# Ranking nanobody variants against an MpsC domain protein

Target, a Bacillaceae protein containing the MpsC domain of a Na+-translocating membrane potential-generating system: MEPISKKKIATLYTQISQEIFNVGVNTQKIDIIDNKILILAQSKRMPALEALSEEYRELVMSLDAALSTKYKKMLKQKVELLFDIQVTSLFRDYDPVTENSCTVICFK

Starting nanobody: QLQLVESGGGLVQAGGSMRLSCAASRNTRPYVLGWHRQAPGKQRELVAKIEGSKASYADSVKGRFTISRDNTKNTVYLQMNSLKVEDTAVYYCAADSLEDFDIYWGQGTQVTVSS

Modelled complex:
Amino acid sequence: MEPISKKKIATLYTQISQEIFNVGVNTQKIDIIDNKILILAQSKRMPALEALSEEYRELVMSLDAALSTKYKKMLKQKVELLFDIQVTSLFRDYDPVTENSCTVICFK
Amino acid sequence: QLQLVESGGGLVQAGGSMRLSCAASRNTRPYVLGWHRQAPGKQRELVAKIEGSKASYADSVKGRFTISRDNTKNTVYLQMNSLKVEDTAVYYCAADSLEDFDIYWGQGTQVTVSS
């Protein structure tokens, strides 16, 4: 168990993004504000979802939600095991138009 | 690839004690080791973890559960005392590190606490 480190959070975030979305992270900024870890990142839209986005919009939206849920579950498990924190809430959203994501880990 | 095998679960009366064991297929020193549990209809939750000799616990089990490890046997233990009906769950051993993406899980062992 180690103290919260922006570098280690960035490493973990990138690993999960590669595993779940098979895409890298172009840029990321991590801030720790009180009991919150804020991760703002830019990464490309998953090519399979991009290819289907026009014709299969509702299906793609459902897949986005499922992938986000899987991402949040993995991030929570790894953060609680590897760091000395307990996650109370985890929020995540991805904007495919700008290719930006926001992740907030609330902890105690 | 690290393999984890839990043992020691079973049926126990409320107020009783039980010790769970988790045997690893190789050296556990690089990993944070943890015990998680999953009650019916609930998500899996971290109960206790140990890194080196430093242990920490979920609030719901503090003072009742103790995690320990024996590096020479590649084994981690969970001693559970003063068991309550709400401790009934499948208990999973876990291992993780920043060098390895996957969280390694055991198969789980059922603990049932009867009133």
């Amino acid at each position: 168990m180690e103290p919260i480190s922006k570098k280690k959070i960035a490493t973990l975030y990138t690993q999960i993004s590669q595993e779940i979305f098979n895409v890298g992270v172009n840029t990321q900024k991590i801030d720790i504000i009180d009991n919150k870890i804020l991760i703002l990142a830019q990464s490309k839209r998953m090519p399979a979802l991009e290819a289907l986005s026009e014709e299969y919009r509702e299906l793609v939206m459902s897949l986005d939600a499922a992938l986000s849920t899987k991402y949040k579950k993995m991030l929570k498990q790894k953060v609680e095991l590897l760091f000395d924190i307990q996650v109370t809430s985890l929020f995540r959203d991805y904007d495919p138009v700008t290719e930006n994501s926001c992740t907030v880990i609330c902890f105690k | 690839q690290l393999q984890l095998v839990e043992s020691g679960g079973g049926l126990v009366q409320a107020g009783g004690s039980m010790r769970l064991s988790c045997a690893a297929s190789r050296n556990t020193r690089p990993y944070v080791l943890g015990w998680h549990r999953q009650a019916p209809g609930k998500q899996r939750e971290l109960v206790a973890k140990i890194e080196g000799s430093k242990a920490s616990y979920a609030d719901s089990v503090k003072g009742r559960f103790t995690i320990s490890r024996d590096n020479t046997k590649n084994t981690v233990y969970l001693q559970m005392n003063s068991l309550k009906v709400e401790d009934t769950a499948v208990y999973y051993c876990a291992a993780d590190s920043l060098e390895d993406f996957d969280i390694y899980w055991g198969q789980g062992t059922q603990v049932t606490v009867s009133s």

The site is mostly helical. Target Leu81 and Leu82 form a hydrophobic patch, bordered by the charged Lys78, Glu80 and loop residue Asp84, while Lys8 and Gln15 lie on a nearby helical stretch. The binder meets this surface with all three CDR loops and part of its framework. Residues are numbered sequentially along each chain, not by an antibody scheme.

Structures and outcomes alike are computed rather than measured, with each change judged by how a structure predictor rates the interface. Every mutant is made from, and compared with, the best design so far, called the incumbent.

## V32M/I103M

What happens when methionine replaces both Val32 in CDR1 and Ile103 in CDR3?

Result: V32M/I103M scores far below the starting design. Binder Val32 originally rests on target Leu81 and Leu82, and binder Ile103 on target Gln77 and Lys78, but the mutant cannot be placed reliably. Long, flexible methionines may fit less well than compact branched side chains, though neither change is tested alone.

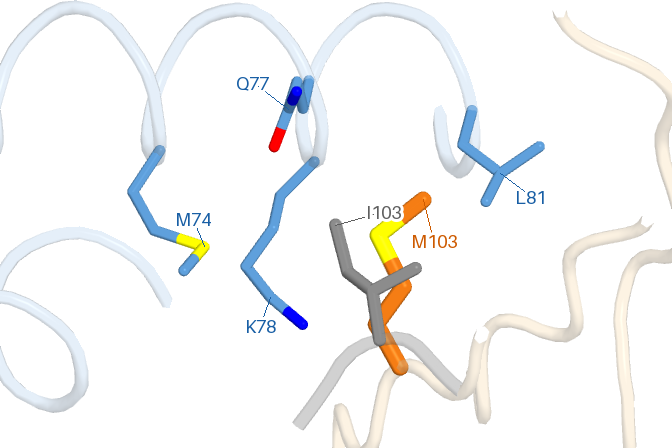
I103M is overlaid on the earlier pose near target Gln77, Lys78 and Leu81, with the old side chain gray, the new one orange and target residues blue. Here and below, any dashes link polar atoms that lie close in one sampled model; a bond that most other predictions lack is treated as absent in the text.

## K49F

How does phenylalanine fare in place of Lys49 in CDR2?

Result: K49F is predicted to bind far worse. The lysine donates hydrogen bonds to the backbone of target Glu80, Leu81 and Phe83. A phenyl ring can donate none, which probably explains why no convincing complex emerges.

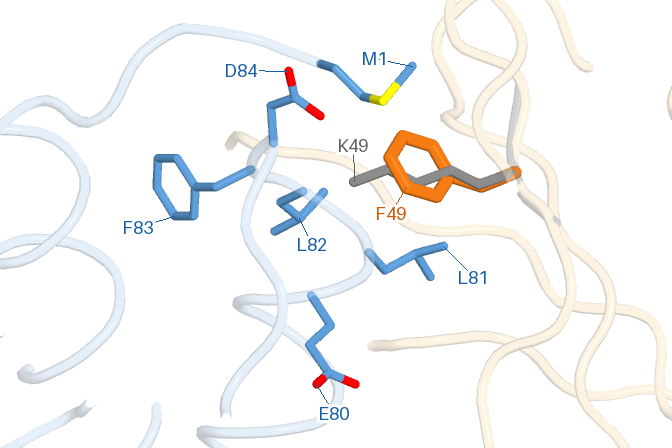
K49F is superimposed on the earlier pose beside target residues Glu80 through Asp84.

## I103V

What does shortening CDR3's Ile103 to valine do?

Result: I103V scores below the incumbent. Isoleucine lies against target Gln77 and Lys78, and with one carbon fewer the binder's placement becomes uncertain. The extra reach may help cover the hydrocarbon portions of these polar side chains.

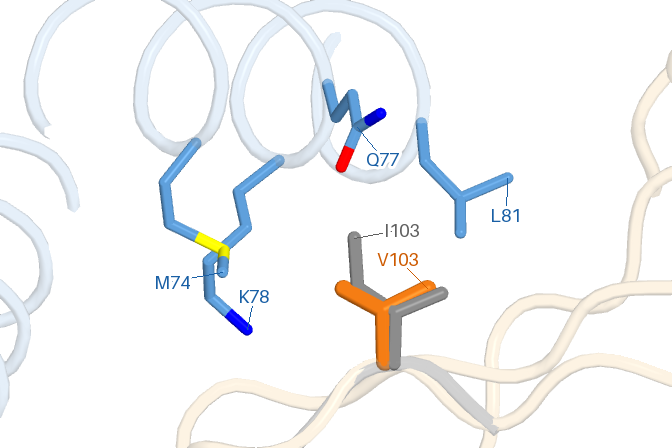
I103V is shown with target Met74, Gln77, Lys78 and Leu81.

## G34V

What follows when Gly34 in CDR1 becomes valine?

Result: G34V is predicted to impair binding. Glycine only grazes target Leu81, and the mutant has no dependable pose. A branched side chain here may crowd the space that the target leucine occupies.

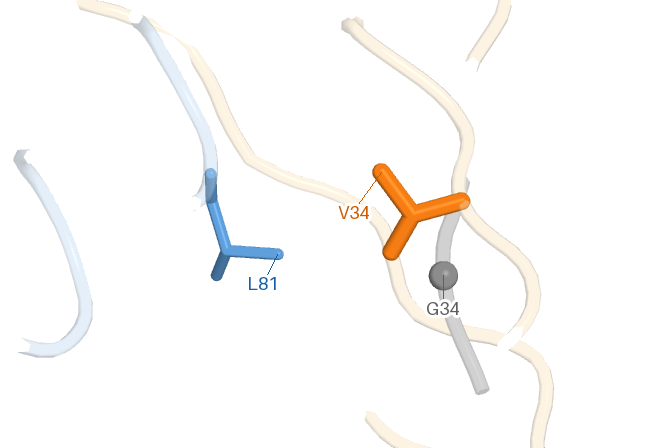
G34V appears next to target Leu81.

## E51V

How does the binder respond to valine in place of CDR2's Glu51?

Result: E51V scores far below the incumbent. The glutamate has no consistent partner on the target, yet replacing it leaves the docking unresolved. The contacts do not explain this loss.

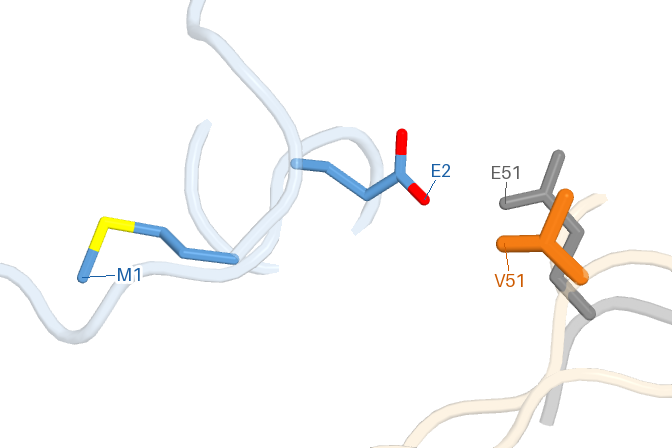
E51V is drawn with target Met1 and Glu2.

## S56N/A95R

What comes of pairing asparagine at CDR2 position 56 with arginine at CDR3 position 95?

Result: S56N/A95R is predicted to bind much worse. In the incumbent, Ser56 makes no stable contact and Ala95 just brushes target Leu81. The mutant finds no clear pose, perhaps because a large, charged arginine suits that leucine poorly, although the asparagine could also contribute.

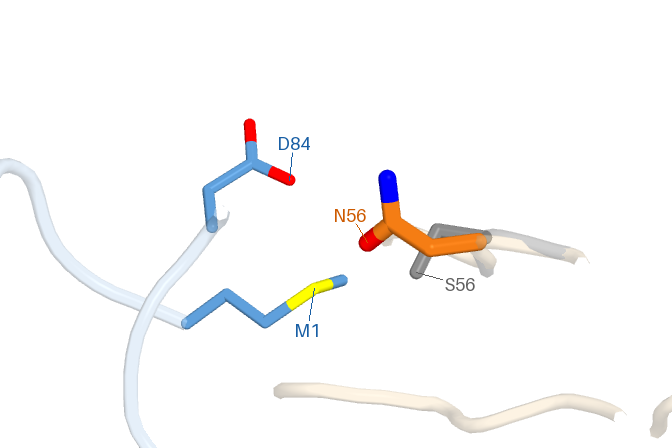
S56N is laid over the earlier pose near target Met1 and Asp84.

## S56W/D96W

What if tryptophan replaces both Ser56 in CDR2 and Asp96 in CDR3?

Result: S56W/D96W scores far below the incumbent. Binder Asp96 forms a salt bridge with target Lys78 and touches target Leu81 and Leu82, whereas the serine has no regular partner. The mutant's placement is unreliable, possibly because one or both bulky rings lack room.

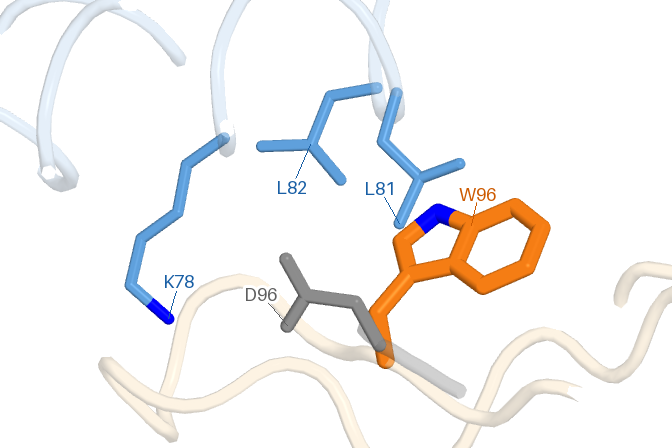
D96W is shown among target Lys78, Leu81 and Leu82.

## K49R

How does arginine compare with lysine at CDR2 position 49?

Result: K49R is predicted to bind better and becomes the incumbent. Where lysine hydrogen bonds to the backbone of target Glu80, Leu81 and Phe83, arginine bonds to that of Leu81 and Leu82 and adds a salt bridge to target Asp84. Binder Lys54 gives up its own bridge to that aspartate, while binder Ser56 gains a hydrogen bond to it. Arginine's broad guanidinium group seems well suited to serving backbone carbonyls and a carboxylate at once.

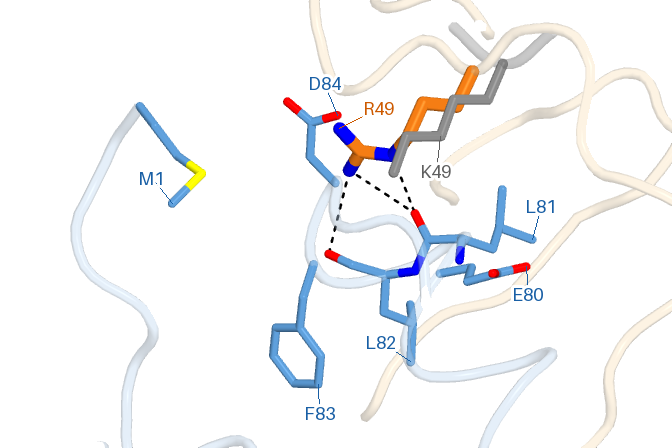
K49R appears alongside target residues Glu80 through Asp84.

## R49Y/L98E

What is the effect of tyrosine at position 49 together with glutamate at CDR3 position 98?

Result: R49Y/L98E is predicted to impair binding severely. Tyrosine cannot reproduce the arginine's salt bridge to target Asp84. Glutamate puts a charge where binder Leu98 nestles against target Lys8, Leu12 and Leu82. Either change could account for the lack of a well-defined complex.

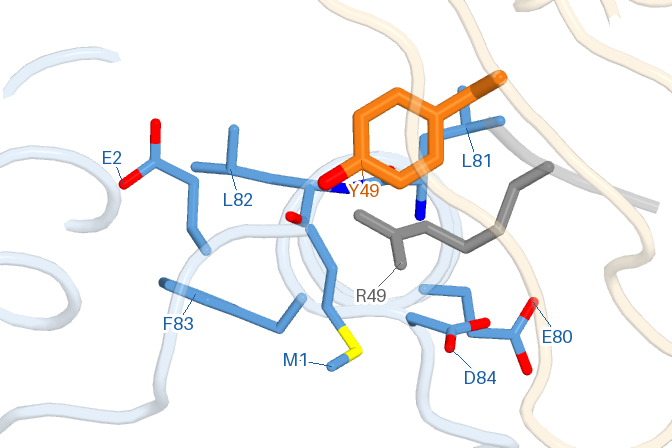
R49Y is drawn with target residues Glu80 through Asp84.

## A94G/L98N

How does CDR3 fare with glycine for Ala94 and asparagine for Leu98?

Result: A94G/L98N scores far below the incumbent. Binder Ala94 has only a glancing contact with target Leu81, whereas binder Leu98 covers target Leu12 and Leu82. The mutant's docking is uncertain. Asparagine is close to leucine in size but polar, so it may match that surface poorly, and glycine may also loosen the loop.

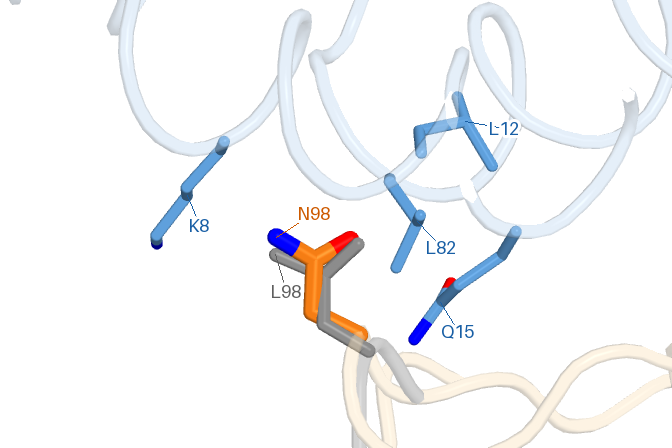
L98N is shown with target Lys8, Leu12, Gln15 and Leu82.

## R49W

What does tryptophan do in place of the binder's Arg49?

Result: R49W is predicted to bind far worse. Arginine engages both the target backbone and target Asp84, while the rigid, uncharged indole yields no trustworthy pose. Together with the other aromatic substitutions here, this suggests that the position needs a flexible, positively charged hydrogen bond donor.

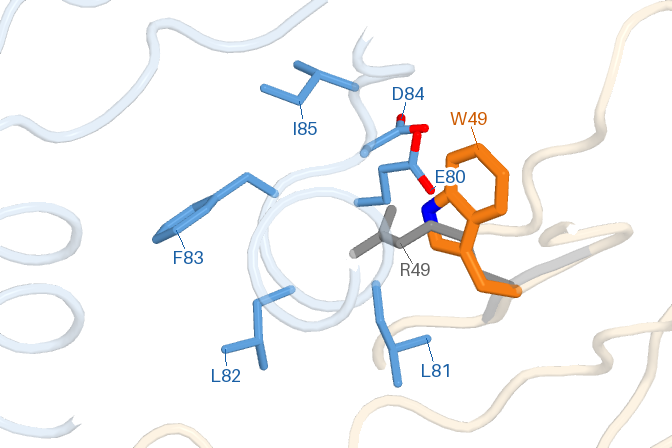
R49W is overlaid on the earlier pose beside target residues Glu80 through Ile85.

## G34I

What happens with isoleucine at CDR1 position 34?

Result: G34I scores below the incumbent. Isoleucine presses against target Leu81, which glycine hardly reaches. Binder Ile103 also gains contact with that leucine, and binder Glu51 forms a salt bridge with target Lys8. However, binder Val32 loses both target leucines, and framework Leu46 loses target Glu80. The added bulk appears to displace packing worth more than it supplies.

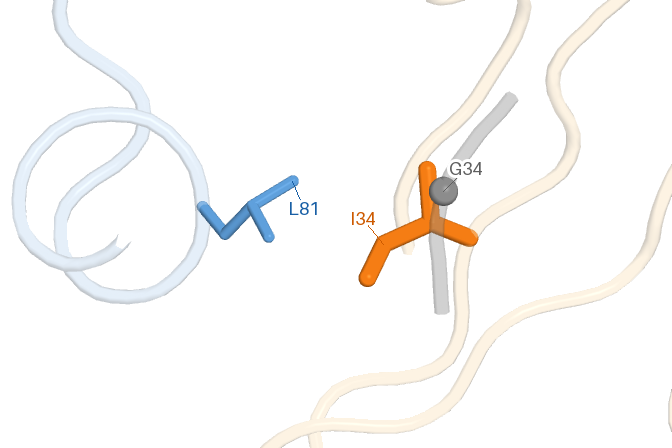
G34I appears beside target Leu81.

## D100W/I103V

What comes of tryptophan for Asp100 and valine for Ile103, both in CDR3?

Result: D100W/I103V is predicted to bind worse. Tryptophan, like the aspartate before it, only skims target Lys78. Valine keeps contact with that lysine but no longer reaches target Gln77. This agrees with the outcome of I103V alone, though the tryptophan's share is unknown.

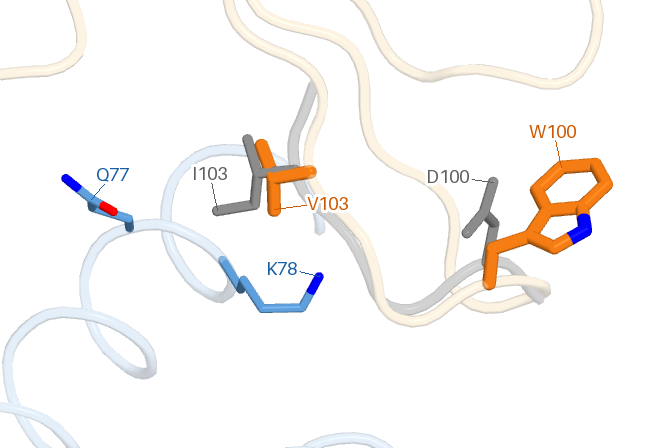
D100W and I103V are drawn with target Gln77 and Lys78.

## E51L

How does leucine serve in place of Glu51 in CDR2?

Result: E51L scores far below the incumbent. The glutamate makes only marginal contact with target Leu82, yet the mutant cannot be docked with confidence. Both hydrophobic replacements fare badly, so charge or polarity may matter here in a way that direct contacts do not reveal.

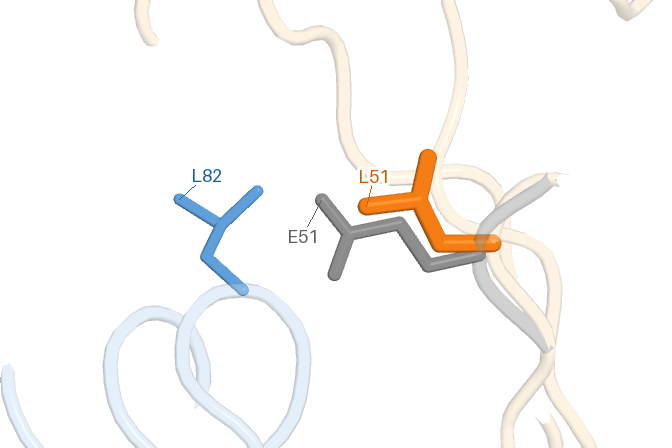
E51L is superimposed on the earlier pose near target Leu82.

## F101Y/D102G

What follows when CDR3's Phe101 becomes tyrosine and its neighbour Asp102 becomes glycine?

Result: F101Y/D102G is predicted to improve binding, and both changes join K49R in the incumbent. Phenylalanine touches target Gln15, Ile16, Glu19, Met74 and Lys78, while tyrosine keeps only Gln15. Binder position 102 stays at the fringe of target Lys78. Binder Asp100 gains a backbone hydrogen bond to that lysine, and binder Leu98 loses target Leu12.

The reduced packing does not explain the gain. Glycine may let the loop settle differently, or the hydroxyl may suit a partly polar surface, but neither change can be credited alone.

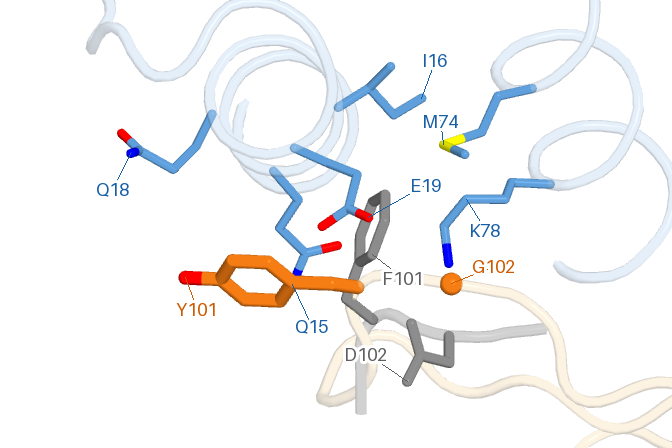
F101Y and D102G are shown with target Gln15, Ile16, Glu19, Met74 and Lys78.

## E99R/I103N

What is the effect of arginine for Glu99 and asparagine for Ile103 in CDR3?

Result: E99R/I103N scores below the incumbent. Binder position 99 scarcely meets target Gln15 with either charge. Asparagine retains only a trace of isoleucine's packing against target Gln77 and Lys78, and binder Asp100 loses its backbone hydrogen bond. The contacts point toward position 103, without excluding the charge reversal.

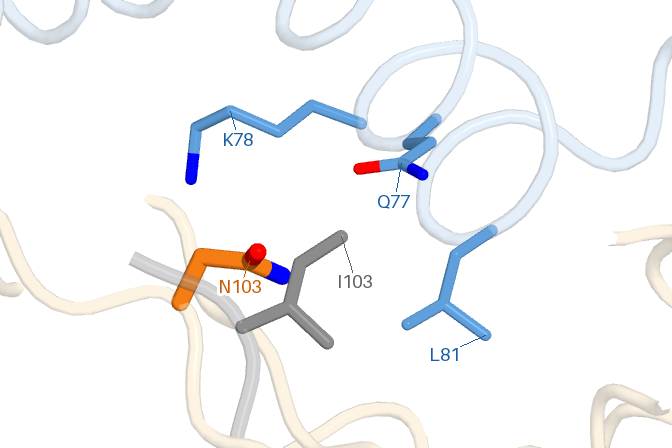
I103N appears with target Gln77, Lys78 and Leu81.

## D100R/I103Y

How does CDR3 respond to arginine at position 100 and tyrosine at position 103?

Result: D100R/I103Y is predicted to bind much worse. Both original residues engage target Lys78, and the mutant has no settled pose. Arginine may repel the lysine, or tyrosine may be too large for the space that isoleucine fills.

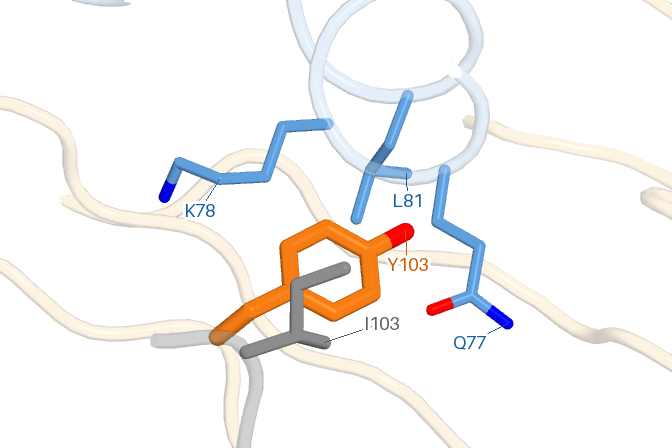
I103Y is laid over the earlier pose near target Gln77, Lys78 and Leu81.

## Y101D

What if aspartate replaces Tyr101 in CDR3?

Result: Y101D scores far below the incumbent. The tyrosine lies against target Gln15, and without it the binder's position is poorly defined. Since phenylalanine and tyrosine both support a complex, the ring probably matters, and a negative charge may also be unwelcome near target Glu19.

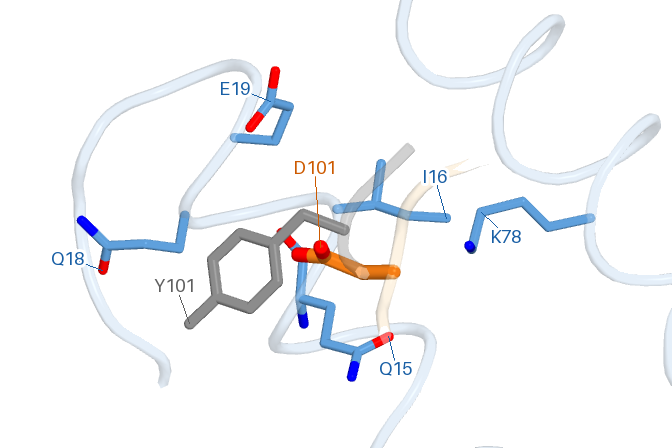
Y101D is drawn with target Gln15, Ile16, Gln18, Glu19 and Lys78.

## D96G

What does glycine do in place of Asp96 in CDR3?

Result: D96G scores above the incumbent and replaces it. The aspartate's salt bridge to target Lys78 disappears, and glycine only lightly touches target Leu81 and Leu82. Binder Tyr101, however, gains packing against target Thr11 and Leu12 and a backbone hydrogen bond to target Lys78. Binder Val32 and Arg49 lose their contacts with target Leu82, and binder Leu98 loses target Lys8.

Removing a carboxylate from beside the leucines may lower the cost of burying them, and glycine may free the loop to reposition its tyrosine.

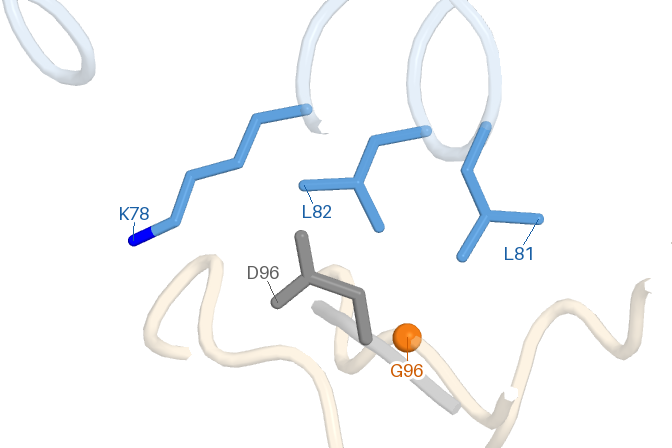
D96G is shown beside target Lys78, Leu81 and Leu82.

## K49R/D96G/F101Y/D102G

The best design of the series carries these four changes and is predicted to bind far better than the start, with a confidently modelled interface.

Final nanobody: QLQLVESGGGLVQAGGSMRLSCAASRNTRPYVLGWHRQAPGKQRELVARIEGSKASYADSVKGRFTISRDNTKNTVYLQMNSLKVEDTAVYYCAAGSLEDYGIYWGQGTQVTVSS

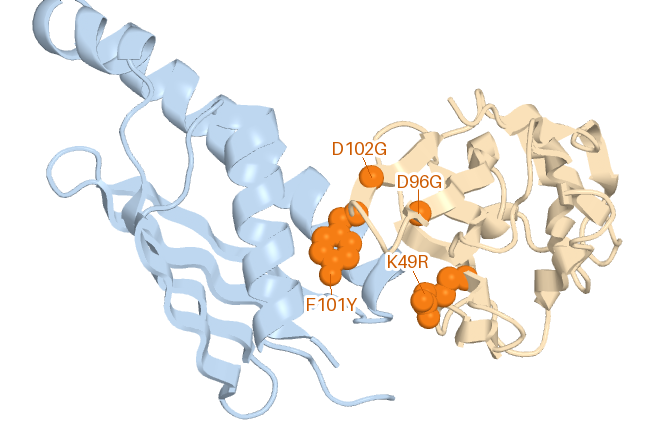
The whole final complex shows the target in pale blue and the binder in pale orange, with side chains that differ from the start as orange spheres.

## What does this target want from a binder?

The predictions favor close hydrophobic packing around the target's two adjacent leucines. In the final model, binder Val32, His36, Leu46, Arg49 and Ile103 surround target Leu81, while binder Leu98 and Tyr101 cover target Leu82. The tyrosine also reaches target Thr11, Leu12 and Phe83, so an aromatic ring looks valuable at position 101. Isoleucine is favored at binder position 103, where it spans target Gln77 and Lys78, with framework Trp105 also meeting the glutamine.

At the polar edge, the predictions favor arginine at binder position 49, linking the backbone of target Leu81 with target Asp84. Binder Ser56 hydrogen bonds to the same aspartate, and framework Asp59 pairs with target Lys108. In CDR3, glycine is preferred at position 96 even at the cost of a salt bridge, while glycine at 102 is supported only in combination with Tyr101.

The predictions disfavor aromatics at binder position 49, branched bulk in place of Gly34, hydrophobic replacements for Glu51 and aspartate at 101. Polar residues at 98 and 103 also look unfavorable, although that evidence comes only from paired changes.